# Mutations in a minibinder against UPF0102 protein A2498_00970

The target was UPF0102 protein A2498_00970 from the PVC group.

Target sequence: MIRWSWFNGKSSNTPTDTGQWGEAKARQCLVAAGYQIIGSRIRVGKRDEIDLLARDGDVLVFVEVKTRASEQYGRPGDSVKRAKRHALSRAAVRYLKSLRQPPVYFRFDVVEVIGSPEHGVHEIRHICNAFPLQAPYDLPY

Starting binder sequence: MVIVERELEDGTKLRMRISLKPAMGGRYIANIEAVLVTPEGKIRRQTIGKLVEPIPSNPGEVRLKLRLATVGDIDEYYDVETVVSIEEAMRPSR

All structures and binding effects described here were predicted by computation, not measured in experiments.

## 1. R45Y

Arg45, on the binder's fourth strand, paired its backbone with target Cys128. The mutation was computed to be strongly unfavorable and was dropped. The binder docked differently, with Tyr45 against target Glu123. Since the original contact involved the backbone, it did not explain the side chain's importance.

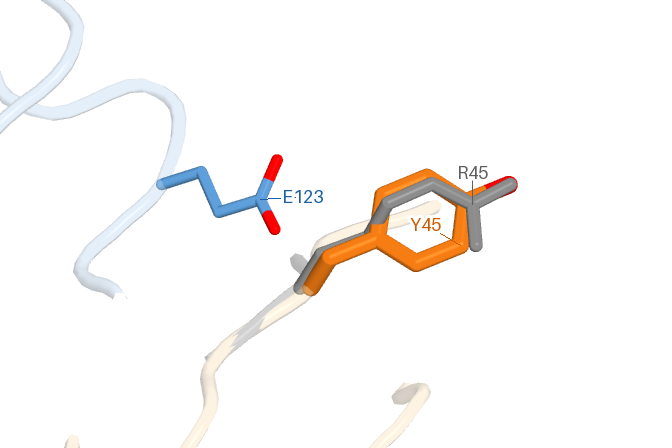
R45Y near target Glu123, with the parent overlaid on the new pose (old side chain gray, new orange, target residues blue). The close-ups each come from a single predicted structure, whose polar contacts are dashed; the discussion ignores those that don't recur across predictions.

## 2. D73E

Binder loop residue Asp73 formed a salt bridge with target Arg85 and lay near the like-charged target Asp78. The modelled interface deteriorated, so Asp73 stayed. Glu73 kept the bridge and avoided Asp78, leaving the loss unexplained by its contacts.

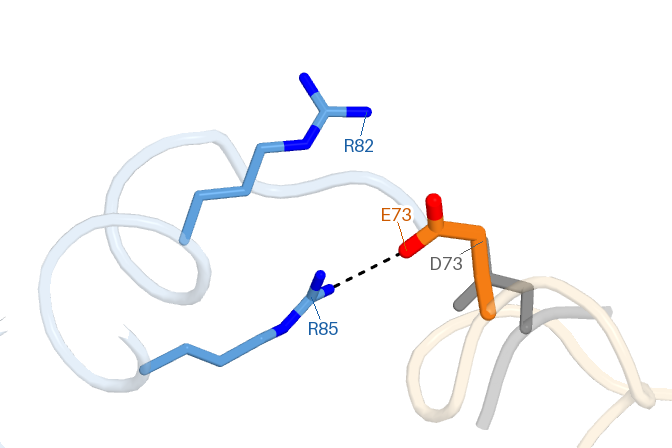
D73E with target Arg82 and Arg85.

## 3. K21R + L51I

Lys21, on the binder's second strand, grazed target Arg3. Leu51, on the fourth, rested against target Phe7 and paired its backbone with His122. The combination was computed to be unfavorable and was discarded. Ile51 kept both contacts and Arg21 brushed target Trp4 and Trp6, but the binder shifted and its Arg67 lost a salt bridge to target Glu71. Either mutation could have been responsible.

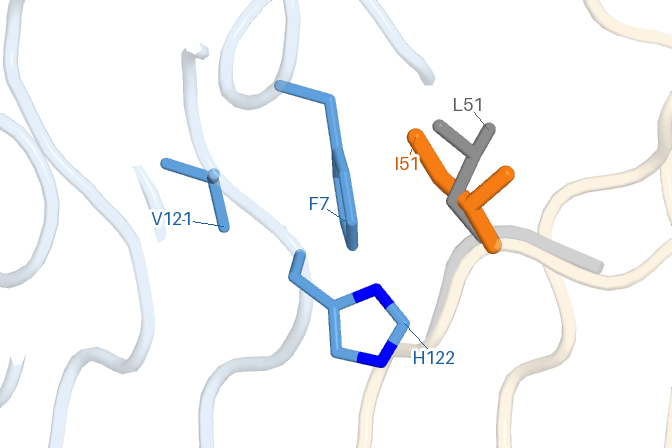
L51I with target Phe7, Val121 and His122.

## 4. R44I + L51F

Binder Arg44, on the fourth strand, lay against target Ile127 and hydrogen-bonded to the Ala130 backbone, while Leu51 contacted target Phe7 and His122. The modelled interface deteriorated sharply, and the parent was retained. No reliable binding arrangement emerged. Isoleucine cannot donate arginine's side-chain hydrogen bonds and phenylalanine adds bulk, but these possible costs could not be separated.

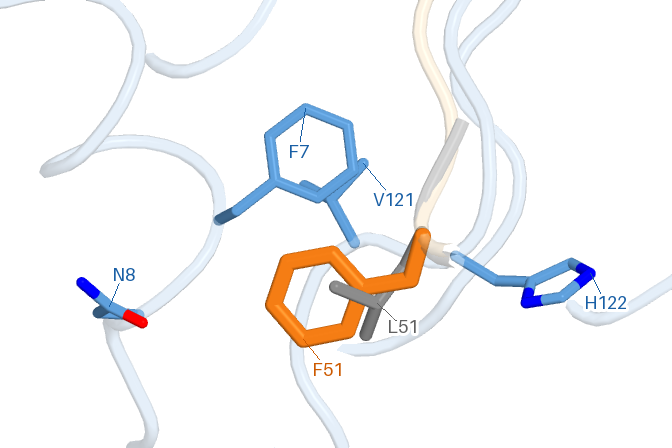
L51F overlaid on the parent's pose, with target Phe7, Asn8, Val121 and His122.

## 5. L51N + Y77R

This candidate replaced binder Leu51, beside target Phe7 and His122, and sixth-strand Tyr77, which hydrogen-bonded to target Glu112 and leaned on Arg125. It was computed to be unfavorable and was set aside. In a different pose, Asn51 met target Asp56 and Arg107, while Arg77 found no stable partner. Lost nonpolar packing or a positive charge near Arg125 may have disfavored the original site.

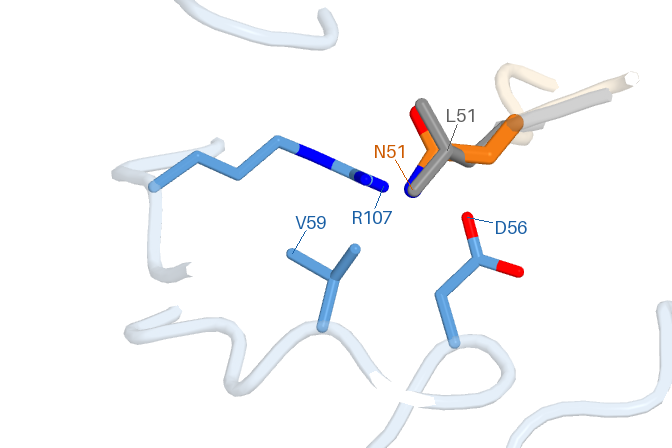
L51N with target Asp56, Val59 and Arg107, the parent overlaid on the new pose.

## 6. L51I

Binder Leu51, with its contacts to target Phe7 and His122, was next changed to isoleucine alone. The modelled interface deteriorated, and leucine stayed. Ile51 kept the backbone pairing but no longer reached Phe7. Branching close to the backbone may fit poorly here, which could also have contributed to the result for candidate 3.

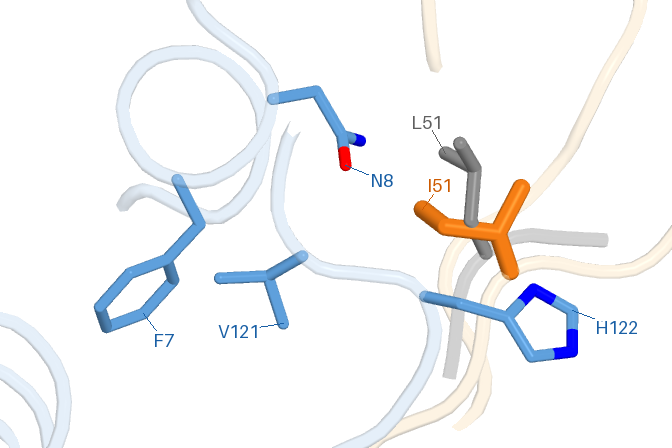
L51I with target Phe7, Asn8, Val121 and His122.

## 7. R45Y + Y77F

In the parent, Arg45 paired with target Cys128, and Tyr77 contacted target Glu112 and Arg125. Replacing both was computed to be unfavorable, and neither mutation was kept. The binder again docked differently, with Tyr45 against target His122 and Glu123 and paired with Ile124, and Phe77 against target Ala32. R45Y had changed the pose by itself, so the cost of removing the Tyr77 hydroxyl remained unknown.

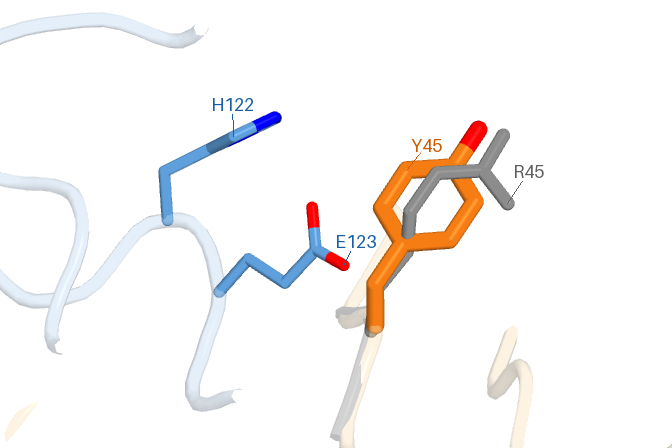
R45Y with target His122 and Glu123, the parent overlaid on the new pose.

## 8. L51M

Methionine replaced binder Leu51 next to target Phe7 and His122. The modelled interface neither improved nor deteriorated appreciably, so the parent stood. Met51 kept the backbone pairing without packing against Phe7, suggesting that this packing was dispensable and that a flexible chain fitted better than isoleucine. Binder Asp75 also came near the like-charged target Asp78.

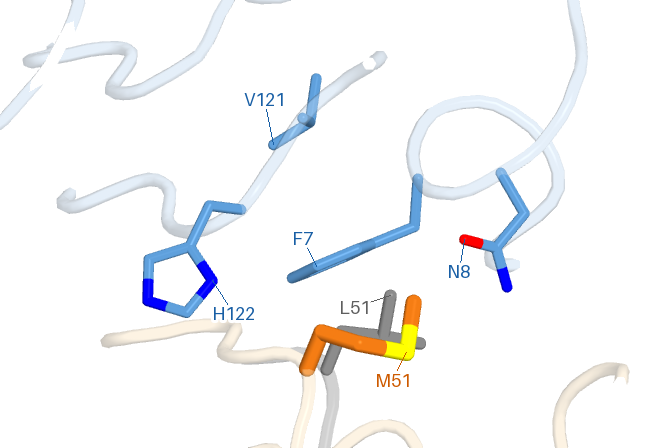
L51M with target Phe7, Asn8, Val121 and His122.

## 9. K21E

Binder Lys21 made only glancing contact with target Arg3. Reversing its charge was computed to be favorable, and this candidate became the parent. Glu21 packed against target Arg3 and Trp4 and hydrogen-bonded to the Trp4 backbone. A carboxylate can accept a bond from a backbone amide, and probably suited this positively charged N-terminal segment better than lysine. Elsewhere, binder Ser19 reached target Met1, and binder Arg67 traded its bridge with target Glu71 for a hydrogen bond to target Tyr73.

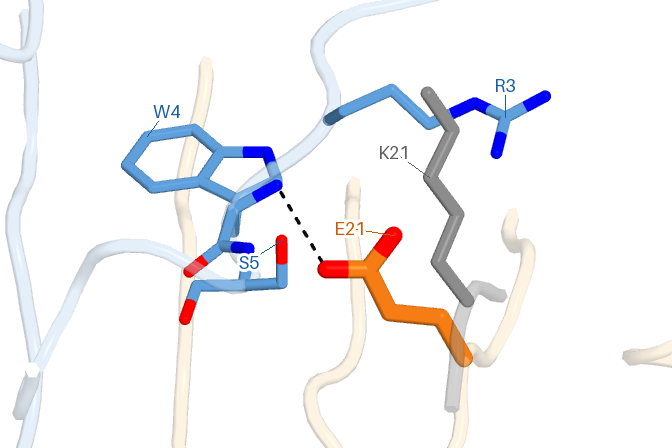
K21E with target Arg3, Trp4 and Ser5.

## 10. N31L + T47S

Asn31, on the binder's third strand, touched target Met1, while fourth-strand Thr47 paired with target His126. The pair was computed to be roughly neutral and was not adopted. Leu31 lay against target Trp4, and Ser47 preserved the pairing, which uses only backbone atoms. The new packing may have been offset as binder Ser19 and Arg67 lost contact with target Met1 and Tyr73, respectively.

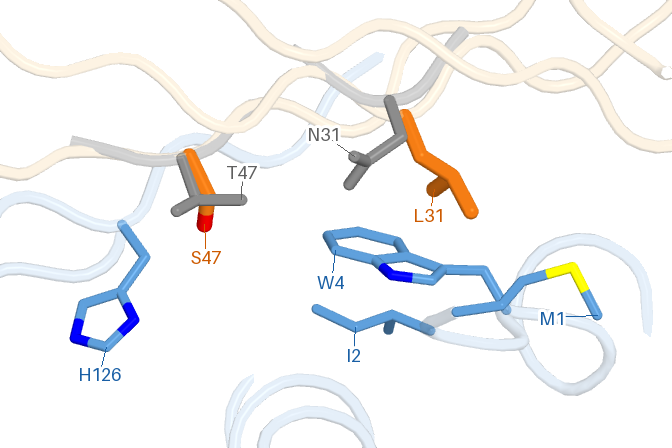
N31L + T47S with target Met1, Ile2, Trp4 and His126.

## 11. L51F

In the current parent, Leu51 both paired with and packed against target His122. With phenylalanine there, the modelled interface deteriorated severely, so leucine remained. Phe51 kept the pairing and reached target Phe7 and Asn8, but binder Glu21 lost its packing on target Trp4, and binder Arg67 its bond to target Tyr73. The rigid ring may have displaced the target's N-terminal segment.

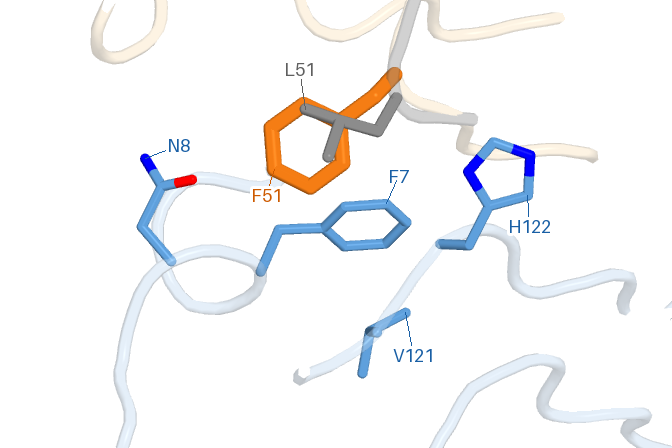
L51F with target Phe7, Asn8, Val121 and His122.

## 12. D75E

Binder loop residue Asp75 formed salt bridges with target Lys66 and Arg85. Lengthening it left the modelled interface about as good, and the parent was kept. Glu75 retained Lys66 and rested against target Lys81 but lost Arg85, while binder Arg67 regained its bridge to target Glu71. This basic patch apparently accepted either acid.

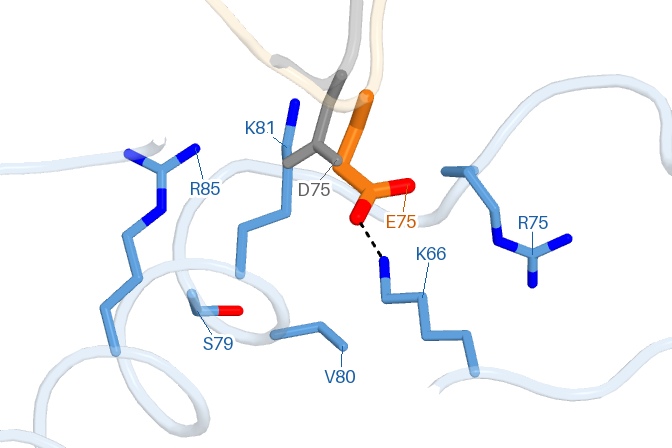
D75E with target Lys66, Arg75, Lys81 and Arg85.

## 13. E33L

Glu33, on the binder's third strand, only brushed target Met1. Leucine was computed to make little difference and was not carried forward. It formed no lasting target contact, suggesting that the position was too peripheral to reward a nonpolar side chain.

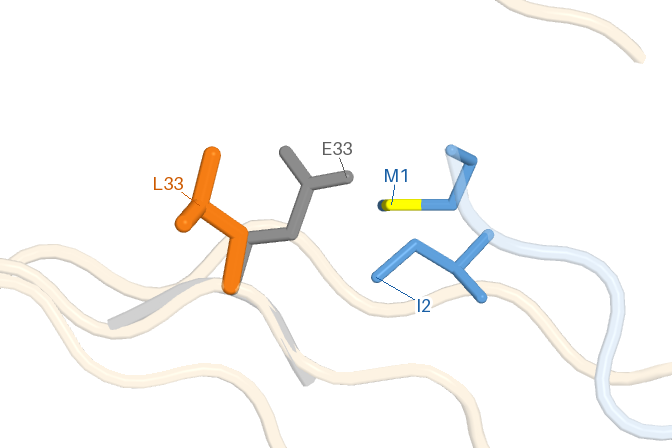
E33L with target Met1 and Ile2.

## 14. E33I

Isoleucine then replaced the same binder glutamate at the fringe of target Met1. The computed effect was negligible, and Glu33 stayed. Ile33 likewise found no stable partner. Binder Ser19 left target Met1, and binder Arg67 lost its bond to target Tyr73 and approached target Arg68, suggesting that those lost contacts mattered little.

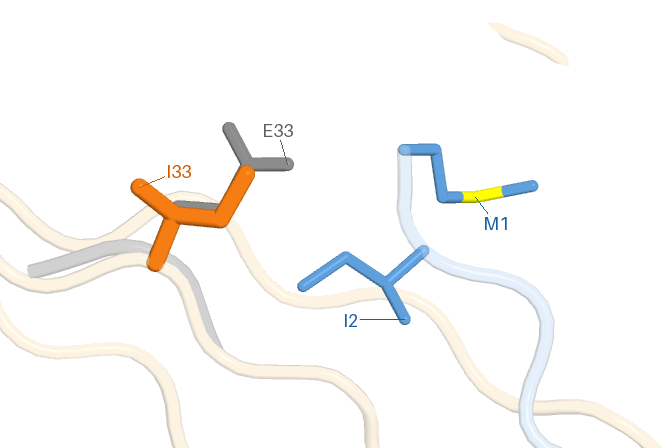
E33I with target Met1 and Ile2.

## 15. E21I + E33Y

Binder Glu21 engaged target Arg3 and Trp4, whereas Glu33 skimmed target Met1. Together, the mutations were computed to be unfavorable and were rejected. Ile21 only grazed Trp4, Tyr33 held no persistent contact, and the binder's Ser19 packing and Arg67 hydrogen bond disappeared. Losing the carboxylate and its bond to the Trp4 backbone was the likelier cause, although E21I was not tested alone.

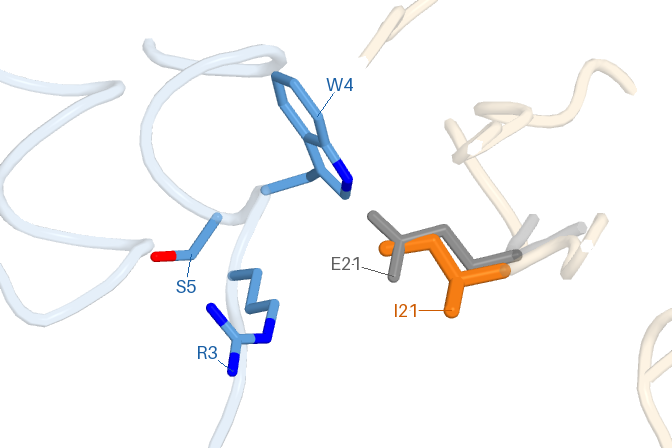
E21I with target Arg3, Trp4 and Ser5.

## 16. K50T

Lys50, on the binder's fourth strand, lay against target Glu123 and formed a salt bridge with it. The modelled interface was essentially no better or worse with threonine, so lysine stayed. Thr50 still packed against Glu123 and hydrogen-bonded to it and to the target His122 backbone, plausibly compensating for the lost charge pair.

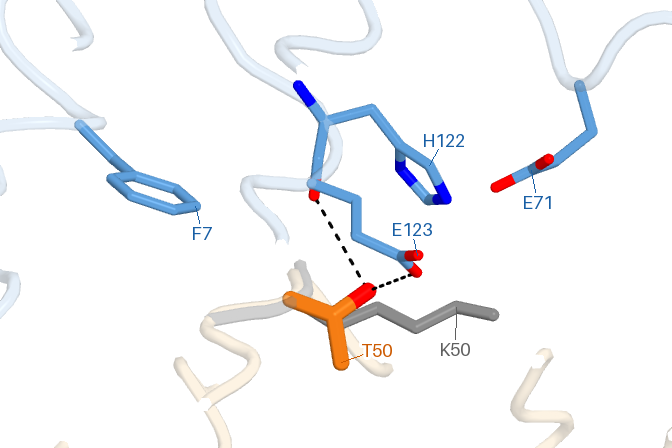
K50T with target Phe7, Glu71, His122 and Glu123.

## 17. M24P + G49L

Met24, on the binder's second strand, had no consistent target contact in this parent, and fourth-strand Gly49 only paired with target Ile124. The modelled interface improved, and both mutations were kept. Leu49 preserved the pairing while packing against target Ile2, Trp6 and Phe7, and Pro24 met target Trp4. Binder Ala23 gained target Trp4 and binder Ile29 gained target Ile2, while Glu21 moved from Trp4 to target Met1 and Ile2. A fuller hydrophobic cluster probably explained the gain, but neither mutation was tested separately.

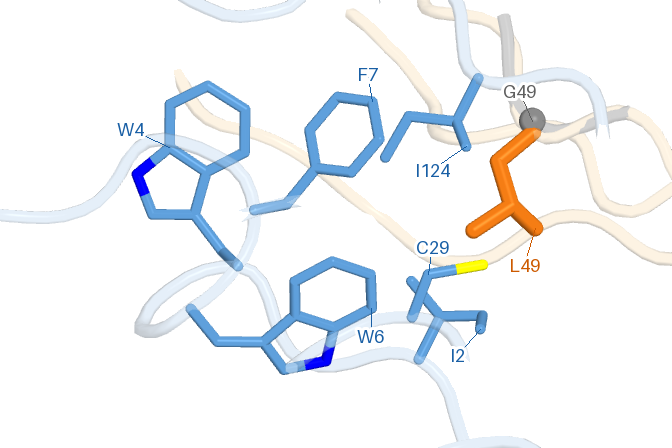
G49L with target Ile2, Trp4, Trp6, Phe7, Cys29 and Ile124.

Candidate 17, carrying K21E + M24P + G49L, was the best overall. Its interface was predicted with confidence and was computed to be far more favorable than the starting one.

Final binder sequence: MVIVERELEDGTKLRMRISLEPAPGGRYIANIEAVLVTPEGKIRRQTILKLVEPIPSNPGEVRLKLRLATVGDIDEYYDVETVVSIEEAMRPSR

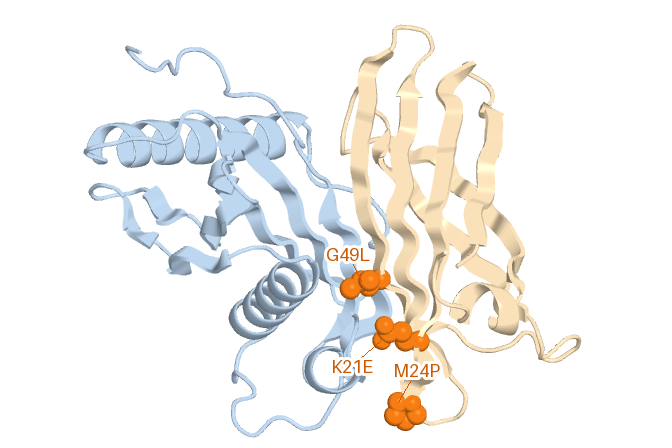
The final complex, with the target pale blue, the binder pale orange and side chains differing from the start as orange spheres.

The predictions favored a binder strand pairing with the target's strand, through binder positions 45, 47, 49 and 51 opposite target Cys128, His126, Ile124 and His122. Binder Arg44, Gln46, Ala69 and Ile74 covered target Ile127. At the target's N-terminus, the models preferred glutamate at binder position 21 and nonpolar side chains around target Ile2, Trp4, Trp6 and Phe7, supplied by binder Ala23, Pro24, Ile29 and Leu49.

Target Lys81 and Arg85 were matched by acidic binder residues, with aspartate preferred at 73 and either acid tolerated at 75. Lysine or threonine at 50 suited target Glu123, and leucine or methionine suited 51. The predictions argued against isoleucine and especially phenylalanine at 51 and against tyrosine at 45, and they offered no reward for a hydrophobic residue at 33.